# Reshaping a nanobody against a Sphingomonadaceae ABM domain protein

Our target is an ABM domain-containing protein from Sphingomonadaceae: MSSAVQLFIELDLIEEKEAEFEAAFREVVDLAEKNQVRLSYDFYRDPSAPTKIYAIEKHEDADSLARHFQVAMPALQKAWACARPVRTLILGDLPGHLKTMMEQNGCIVVPTWLE

Our starting nanobody, numbered sequentially along its chain, is: QVQLVESGGGLVQAGGSLRLSCAASGSDVDLMRIGWYRQAPGKQRDFLAVISIMLRIKYADSVKGRFTISRDNAKNTAYLQMNSLKVEDTAVYYCAAQVFPDPETEYWGQGTQVTVSS

Here is the predicted structure of the unmutated complex.
């Protein structure tokens, strides 16, 4: 229960790549379903700044997050190529090896404080 | 087992260009944090460029603007495009990778020689 991991993601979408981004995200979902990875994505944007994309990604635990990356990486990279990363926070508790790997790849890992 | 094999080295005149390739096997390049390094005789190995699995790229100041790292996931290969080559770029060039989710194991290629003549 307290093992849940969430990501808060800020992206700066590259102009004219919105359709490509959406197609890549659909592929991410298809790969996750095919590999029985349960996850939840919610995307948000301010209409007055439509290239600024915010996303919340939820996982049951750290293992689910790692499996998601392993099974969906080709599609994830297609999506990331359509945007510039601004900030990626991983909220929750990660085992040390995964924390190290995610930090080396540009994520900020923020452990649980108040439950 | 994960293996990396560099190719594309050779002799080139100053001001010229080369593209190095790092062919991966045993794992998918999209799960790899891949970097390029070089070592001239009698010197320490120098960092040149790295691309993360989240597509974040970092360059050493000495090559920024001249070298470009990239990857082609379909060919399971990473590249280093080297432009405006100088005699001081002469070295053995290596690719190296860490494979998600293991941060401790590094895989190294055998290296490819680049020689820049004046």
């Amino acid at each position: 229960m307290s093992s849940a991991v969430q990501l808060f993601i800020e992206l700066d979408l590259i102009e004219e790549k919105e359709a490509e981004f959406e197609a890549a995200f659909r592929e991410v979902v298809d790969l996750a379903e095919k590999n029985q990875v349960r996850l939840s994505y919610d995307f948000y944007r301010d209409p007055s700044a439509p290239t600024k994309i915010y996303a919340i990604e939820k996982h049951e635990d750290a293992d689910s997050l790692a499996r998601h990356f392993q099974v969906a990486m080709p599609a994830l990279q297609k999506a990331w190529a359509c945007a510039r990363p601004v900030r990626t926070l991983i909220l929750g508790d990660l085992p040390g090896h995964l924390k190290t790997m995610m930090e080396q790849n540009g994520c900020i890992v923020v452990p649980t404080w108040l439950e | 087992q994960v293996q990396l094999v560099e190719s594309g080295g050779g002799l080139v005149q100053a001001g010229g260009s080369l593209r190095l390739s790092c062919a991966a096997s045993g794992s998918d390049v999209d799960l790899m944090r891949i970097g390029w390094y070089r070592q001239a005789p009698g010197k320490q190995r120098d960092f040149l460029a790295v691309i993360s699995i989240m597509l974040r790229i970092k360059y050493a100041d000495s090559v920024k603007g001249r070298f470009t790292i990239s990857r082609d996931n379909a060919k399971n290969t990473a590249y280093l495009q080297m432009n405006s080559l100088k005699v001081e770029d002469t070295a053995v060039y290596y690719c190296a990778a860490q494979v998600f989710p293991d941060p401790e194991t590094e895989y190294w290629g055998q290296g490819t020689q680049v020689t820049v003549s004046s």

The structures and binding effects here are all computed rather than measured, and they may be mistaken.

## A CDR3 position outside the contact surface

We begin with E104D, and the predicted verdict is essentially unchanged binding. The nanobody's Glu104 makes no lasting contact with the target, and neither does aspartate, which keeps the negative charge on a shorter side chain. The starting sequence remains our working design, the one each step builds on and is compared with.

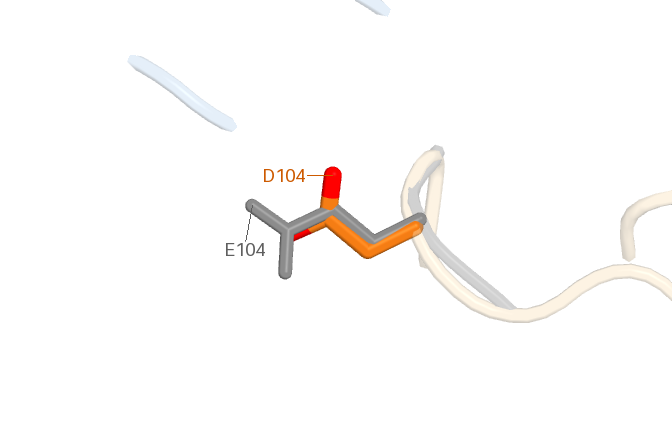
The E104D replacement, with no target residue close enough to draw; in close-ups the old side chain is gray, the new one orange and target residues blue. Throughout, dashed lines are the polar contacts of just the one model drawn; the description keeps to bonds found in a majority of the models.

## CDR2 and the surface around target Trp80 and Asn105

Next comes M54H, and its predicted effect on binding is severely detrimental. Our Met54 rests against the target's Trp80, Thr88, Asn105 and Cys107. With histidine, the complex cannot be placed reliably, so we have no new contacts to read. Perhaps a rigid, polar ring is a poor substitute for a flexible, nonpolar chain here. We keep methionine.

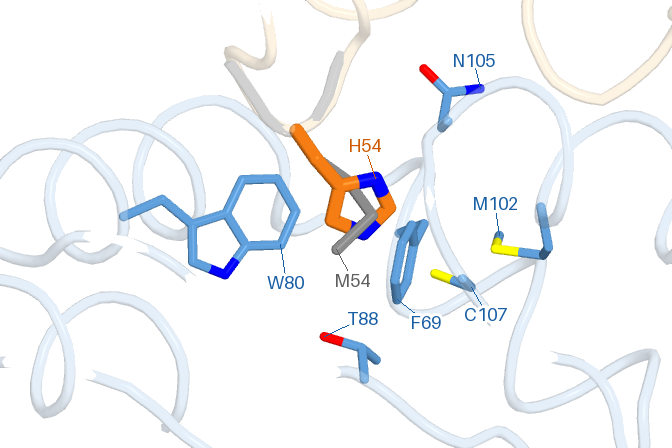
M54H among target Phe69, Trp80, Thr88, Met102, Asn105 and Cys107.

After L55F, the binder is predicted to bind more loosely. Leu55 lies against Gln77, Trp80 and Ala81 on a target helix. Phenylalanine touches the same three, and our Ser52 even gains a hydrogen bond to target Asn105. The contacts don't explain the loss, though a flat ring may fit less snugly than a branched chain. Leucine stays.

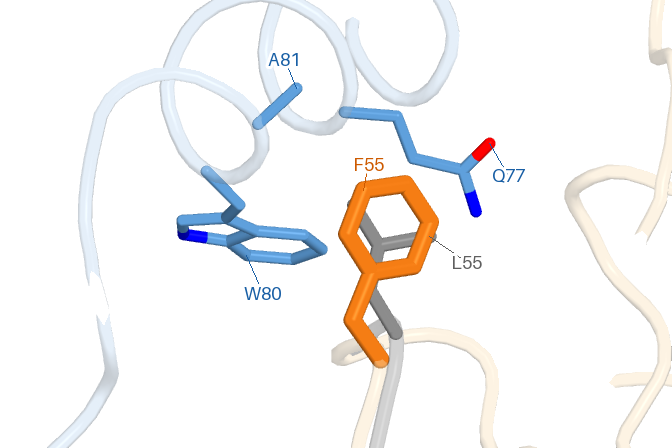
L55F beside target Gln77, Trp80 and Ala81.

Now take two replacements together, M54F/P103V, whose predicted effect is strongly unfavorable. Phe54 keeps target Trp80, Asn105 and Cys107, loses Thr88, and reaches Phe69 and Met102. Over in CDR3, our Pro103 sits against target His97 and Thr100, while valine touches His97 and Met101. The aromatic ring could be crowding its site, or the loop could miss the stiffness of proline. We can't separate the two, and we take neither forward.

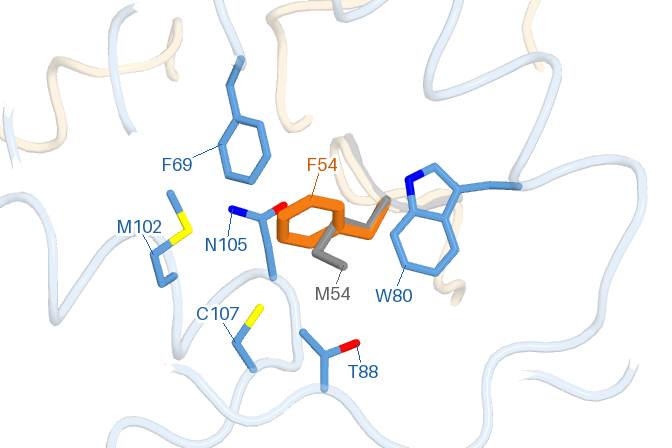
M54F, one replacement of the pair, with target Phe69, Trp80, Thr88, Met102, Asn105 and Cys107.

With L55K, the prediction flags a binder that is probably far looser than the working design. Where leucine covers target Gln77, Trp80 and Ala81, lysine gives no trustworthy arrangement of the complex. A plausible reading is that a charge is costly to bury against this largely nonpolar patch. We stay with leucine.

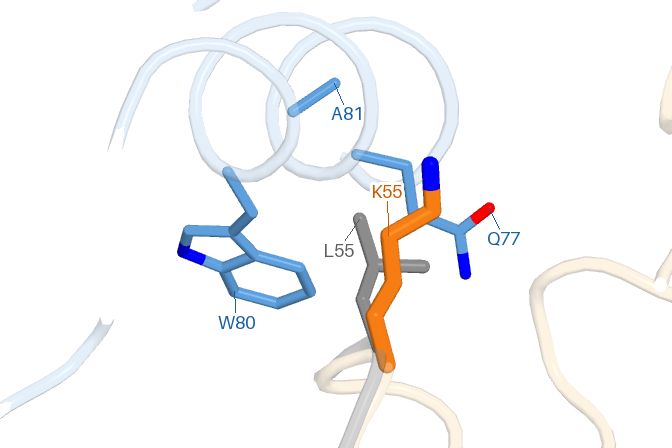
L55K with target Gln77, Trp80 and Ala81.

Once I53T/R56T is made, the binder is expected to grip the target more loosely. Ile53 leans on target Met73 and Asn105, and its backbone hydrogen-bonds to Gln77 and Asn105. Threonine keeps Met73 and both backbone bonds, but trades the packing on Asn105 for another hydrogen bond. Arg56 touches target Pro85 and Gly106 and bonds to the Gly106 backbone, whereas Thr56 has only a bond to the Asn105 backbone.

The neighbors adjust too. Our Ser52 and the backbone of Met54 gain bonds to Asn105, and Met54 shifts from target Thr88 toward Phe69. Notice that extra hydrogen bonds need not mean a better design. They may fail to repay the lost packing, although we can't say which replacement is responsible. Both are dropped.

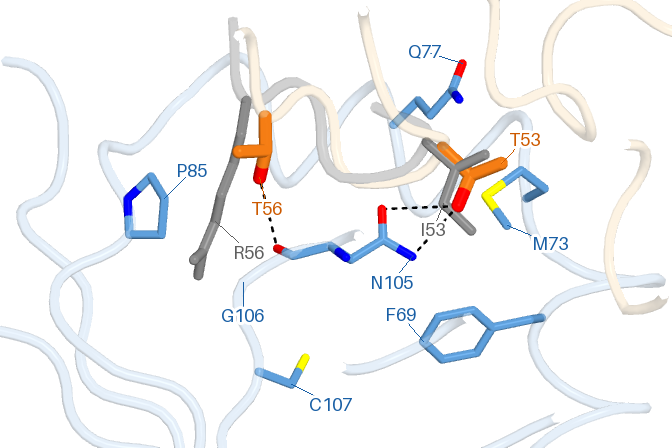
I53T/R56T with target Phe69, Met73, Gln77, Pro85, Asn105, Gly106 and Cys107.

For L55Q, the computed verdict is reduced binding. Glutamine still meets target Gln77 and Trp80, but loses the contact leucine makes with Ala81. Its amide is uncharged yet polar, which suggests that this patch prefers a nonpolar partner of leucine's shape. The working design stands.

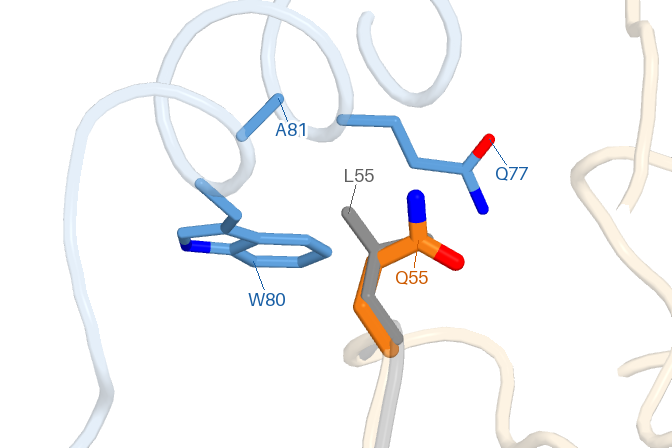
L55Q next to target Gln77, Trp80 and Ala81.

The effect of S52D on binding is predicted to be about neutral. Serine and aspartate both rest against target Asn105. Elsewhere, our Arg56 gains a hydrogen bond to the Asn105 backbone, and our Arg71 gains one to target Gln77. So the position appears to tolerate a small acid, but the added bonds bring no clear benefit, and we keep serine for this step.

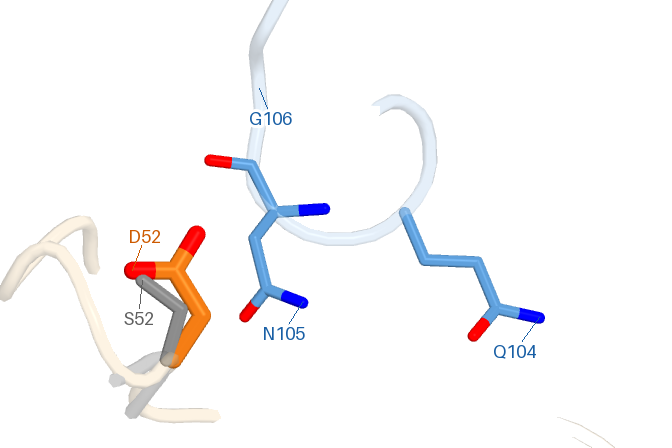
S52D near target Gln104, Asn105 and Gly106.

## CDR1 against target Met73 and Pro74

After D30Y, the binder is expected to bind much as before. Our Asp30 touches target Met73 and Pro74, and its backbone hydrogen-bonds to Gln77. Tyrosine does exactly the same. A backbone bond needs no particular side chain, and the ring finds no additional partner, which may be why so little changes. We don't adopt it.

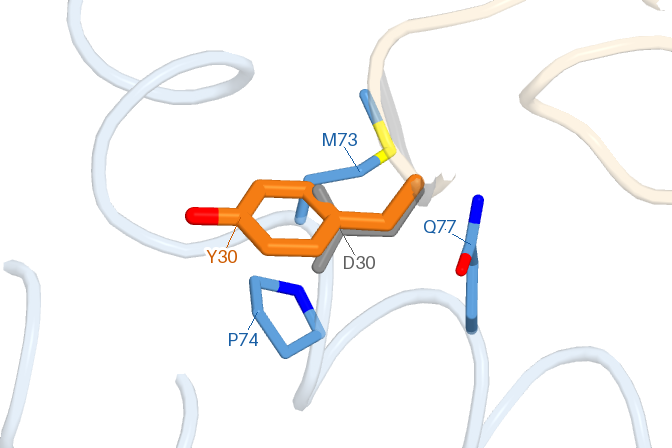
D30Y against target Met73, Pro74 and Gln77.

## CDR3 between the target helices

Our next step is F100W, and the prediction here is favorable. The nanobody's Phe100 occupies a mostly hydrophobic site, with target Ala66, Phe69 and Gln70 on one helix and Leu98, Met101 and Met102 on another. Tryptophan keeps all of these and adds a hydrogen bond to the backbone of Ala66. Its larger ring system carries an NH donor that phenylalanine lacks, so it plausibly fills the site better while satisfying a backbone carbonyl.

The rest of the interface shifts as well. Our Leu31 reaches target Gln70, Ser52 bonds to Asn105, and Ile53 picks up Phe69. Meanwhile Ile53 stops packing against Asn105, Met54 against Thr88, and Arg56 against Gly106. Trp100 joins the working design.

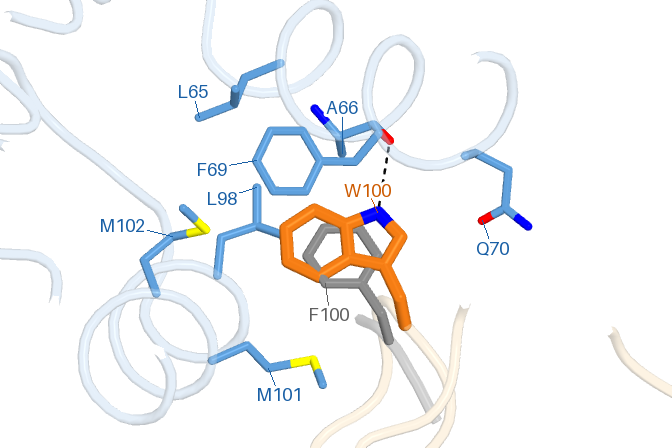
F100W surrounded by target Leu65, Ala66, Phe69, Gln70, Leu98, Met101 and Met102.

Move one residue along to P101L, and the predicted binding is much looser than the working design's. Our Pro101 only grazes target Gln70, His97, Leu98 and Met101. Leucine settles against Ala66 instead, while our Arg56 regains target Gly106 and Asp30 loses Pro74. Why should such a light contact matter? Proline restricts the backbone, and it may be holding the loop in the shape that presents Trp100. We retain it.

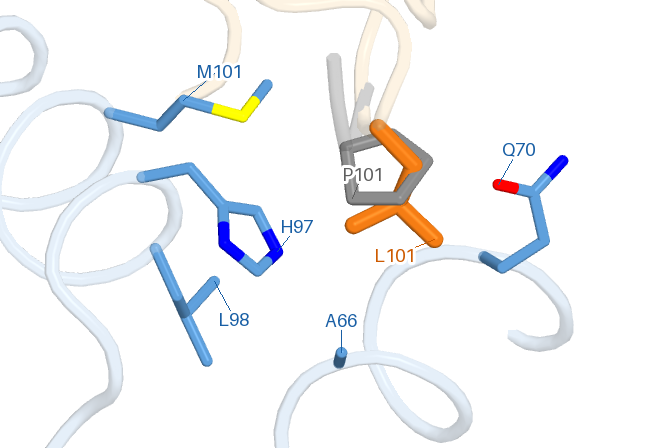
P101L with target Ala66, Gln70, His97, Leu98 and Met101.

Once D102P is made, we expect a far weaker grip on the target. Our Asp102 just brushes target Met101, whereas proline lies against His97, Leu98 and Met101. Our Glu104 also reaches Met101 and Arg71 bonds to Gln77, though Pro103 loses its contact with Met101. The added contacts don't account for the result. This replacement puts three prolines in a row and removes a backbone NH and a charge, so it may strain the loop. Aspartate stays.

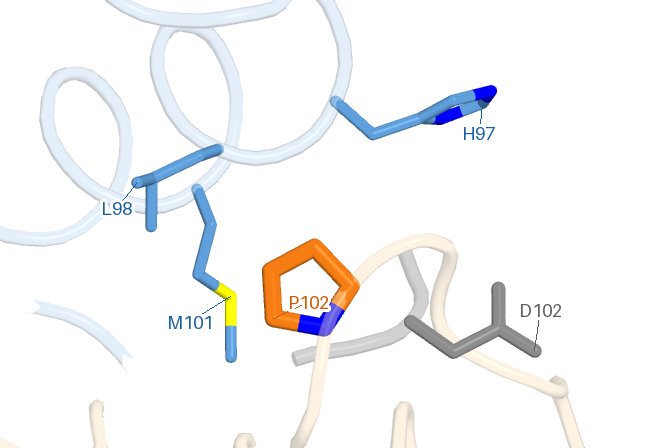
D102P facing target His97, Leu98 and Met101.

## CDR1 and CDR2 along the helix surfaces

The predicted verdict on D30W is reduced binding. Like aspartate, tryptophan touches target Met73 and Pro74 and keeps the backbone bond to Gln77, so the contacts offer no explanation. Tyrosine was tolerated here before we introduced Trp100, so we can't simply blame an aromatic ring. The still bulkier indole may be awkward to accommodate, and we leave it out.

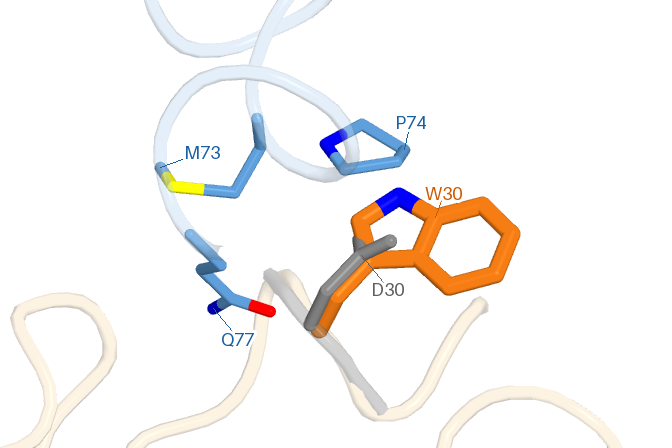
D30W beside target Met73, Pro74 and Gln77.

For S52F, the computed effect on binding is favorable. In the working design, Ser52 hydrogen-bonds to target Asn105. Phenylalanine gives up that bond and lies against both Gln104 and Asn105, at the end of a helix. Our Arg56 moves its hydrogen bond from the backbone of Asn105 to that of Gln104. Polar residues offer surfaces for packing too, and the ring probably covers these better than the small serine or aspartate can. We carry Phe52 forward alongside Trp100.

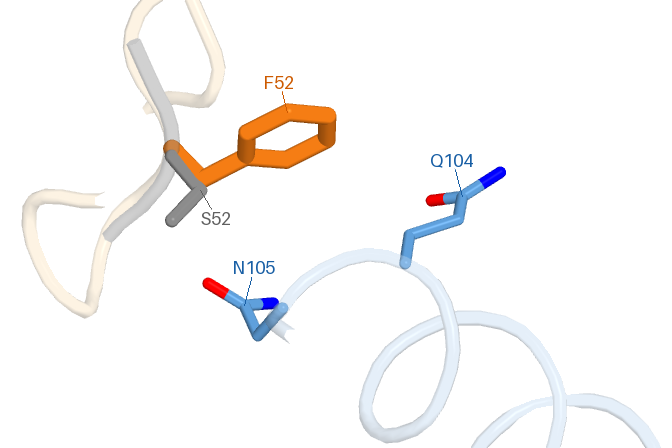
S52F against target Gln104 and Asn105.

After L55Y, the binder is predicted to hold on less tightly. Tyrosine keeps target Trp80 and reaches Pro85, but gives up leucine's contacts with Gln77 and Ala81. Two aromatic side chains, an amide and a positive charge have now all fared worse here, which suggests that compact aliphatic shape matters along with hydrophobicity. Leu55 remains.

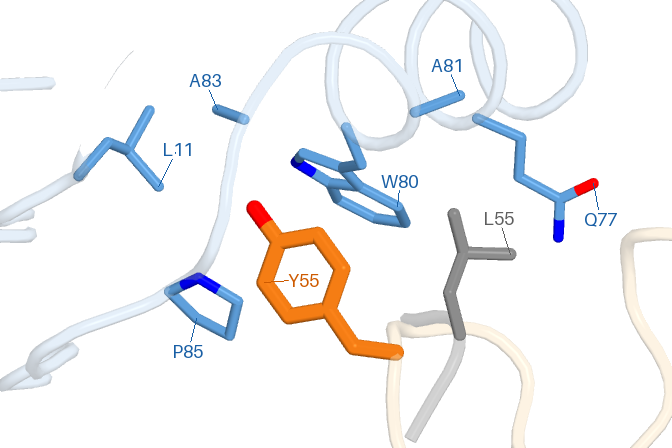
L55Y with target Leu11, Gln77, Trp80, Ala81, Ala83 and Pro85.

Turning to L31F, we get an unfavorable prediction for binding. Leucine and phenylalanine both touch target Gln70 and Met73, but look at the neighbors. Our Asp30 loses target Met73 and Pro74, and Ile53 loses Phe69, while Pro103 gains Thr100. The bigger ring seems to nudge the surrounding residues off the helix, so we keep leucine.

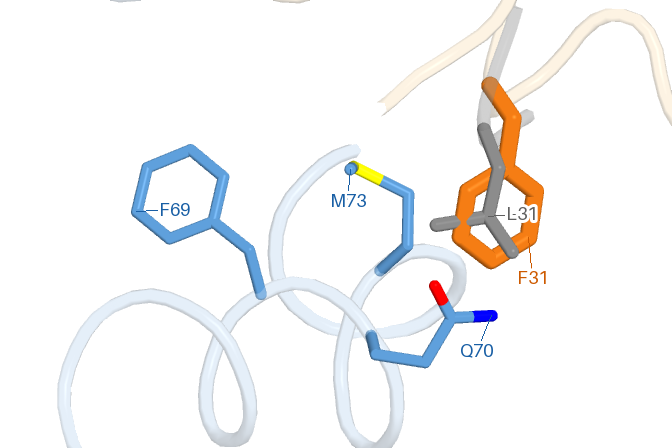
L31F among target Phe69, Gln70 and Met73.

## The site around target Phe69

With W100L, the prediction signals a probable steep drop in binding from the working design. Tryptophan spans target Ala66, Phe69, Gln70, Leu98, Met101 and Met102, and bonds to the Ala66 backbone. With leucine, no dependable binding geometry emerges. Leucine is hydrophobic, but it is smaller and has no side-chain donor. Together with the phenylalanine result, this suggests that a large aromatic residue anchors the interface here. Trp100 stays.

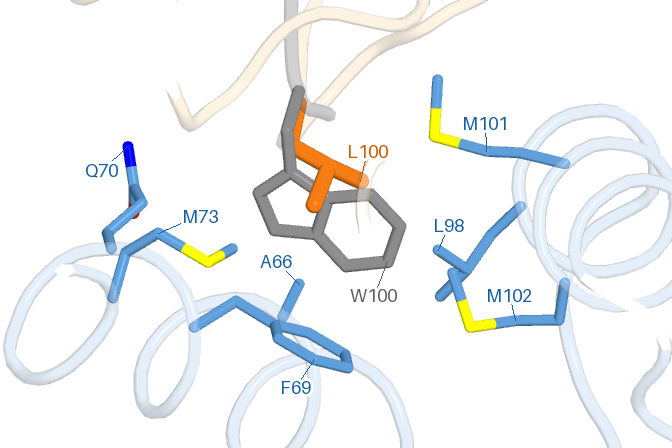
W100L with target Ala66, Phe69, Gln70, Met73, Leu98, Met101 and Met102.

## CDR1 and target Gln104

Once D30S/R33N is made, the binder is predicted to grip the target more tightly than the working design does. Ser30 preserves what aspartate had, touching target Met73 and Pro74 and bonding through its backbone to Gln77. Our Arg33 makes only glancing contact with target Gln104, whereas asparagine hydrogen-bonds to it. Pro103 also gains target Thr100. The shorter amide may be better placed to meet Gln104, but neither replacement is tested alone, so the credit belongs to the pair. We adopt both.

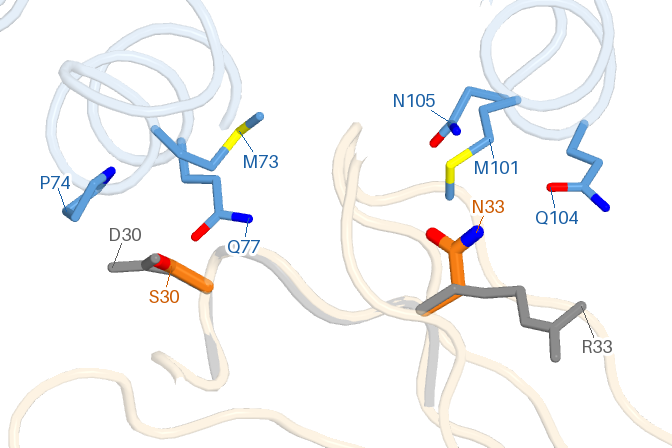
D30S/R33N with target Met73, Pro74, Gln77, Met101, Gln104 and Asn105.

## The assembled interface

The best design overall carries D30S/R33N/S52F/F100W. It is predicted to bind far better than the starting nanobody, and its interface is modelled with confidence.

Its sequence is: QVQLVESGGGLVQAGGSLRLSCAASGSDVSLMNIGWYRQAPGKQRDFLAVIFIMLRIKYADSVKGRFTISRDNAKNTAYLQMNSLKVEDTAVYYCAAQVWPDPETEYWGQGTQVTVSS

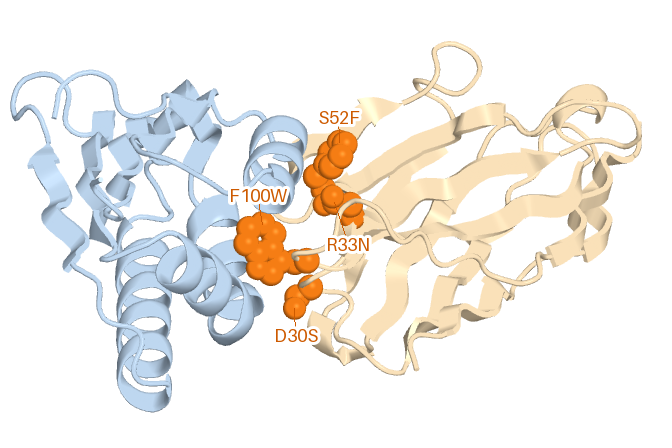
The whole final complex, with the target pale blue, the binder pale orange and the side chains that differ from the start shown as orange spheres.

So what does this target want from a binder? The predictions favor tryptophan at nanobody position 100, lodged among target Phe69, Leu98, Met101 and Met102 and bonded to the Ala66 backbone. They favor keeping the following Pro101, Asp102 and Pro103, with the prolines resting on target His97, although Pro103 was only changed as part of a pair.

In CDR2, they favor phenylalanine at 52 over target Gln104 and Asn105, flexible methionine at 54 between Phe69, Trp80 and Cys107, and leucine at 55 against Gln77, Trp80 and Ala81. Ile53 packs on target Phe69 and Met73 while its backbone bonds to Gln77 and Asn105, and Arg56 bonds to the Gln104 backbone. In CDR1, the preference is for leucine at 31 against target Gln70 and Met73, with small, neutral, polar side chains at 30 and 33 taken together. Our framework Asn73 supplies a further bond to target Gln77.

The predictions discourage rings at 31, 54 and 55, tryptophan at 30, polar or charged side chains at 55, threonines at 53 and 56 together, a smaller residue at 100, and moving prolines into or out of CDR3. Above all, they favor a side chain whose shape suits its site over one that merely adds contacts.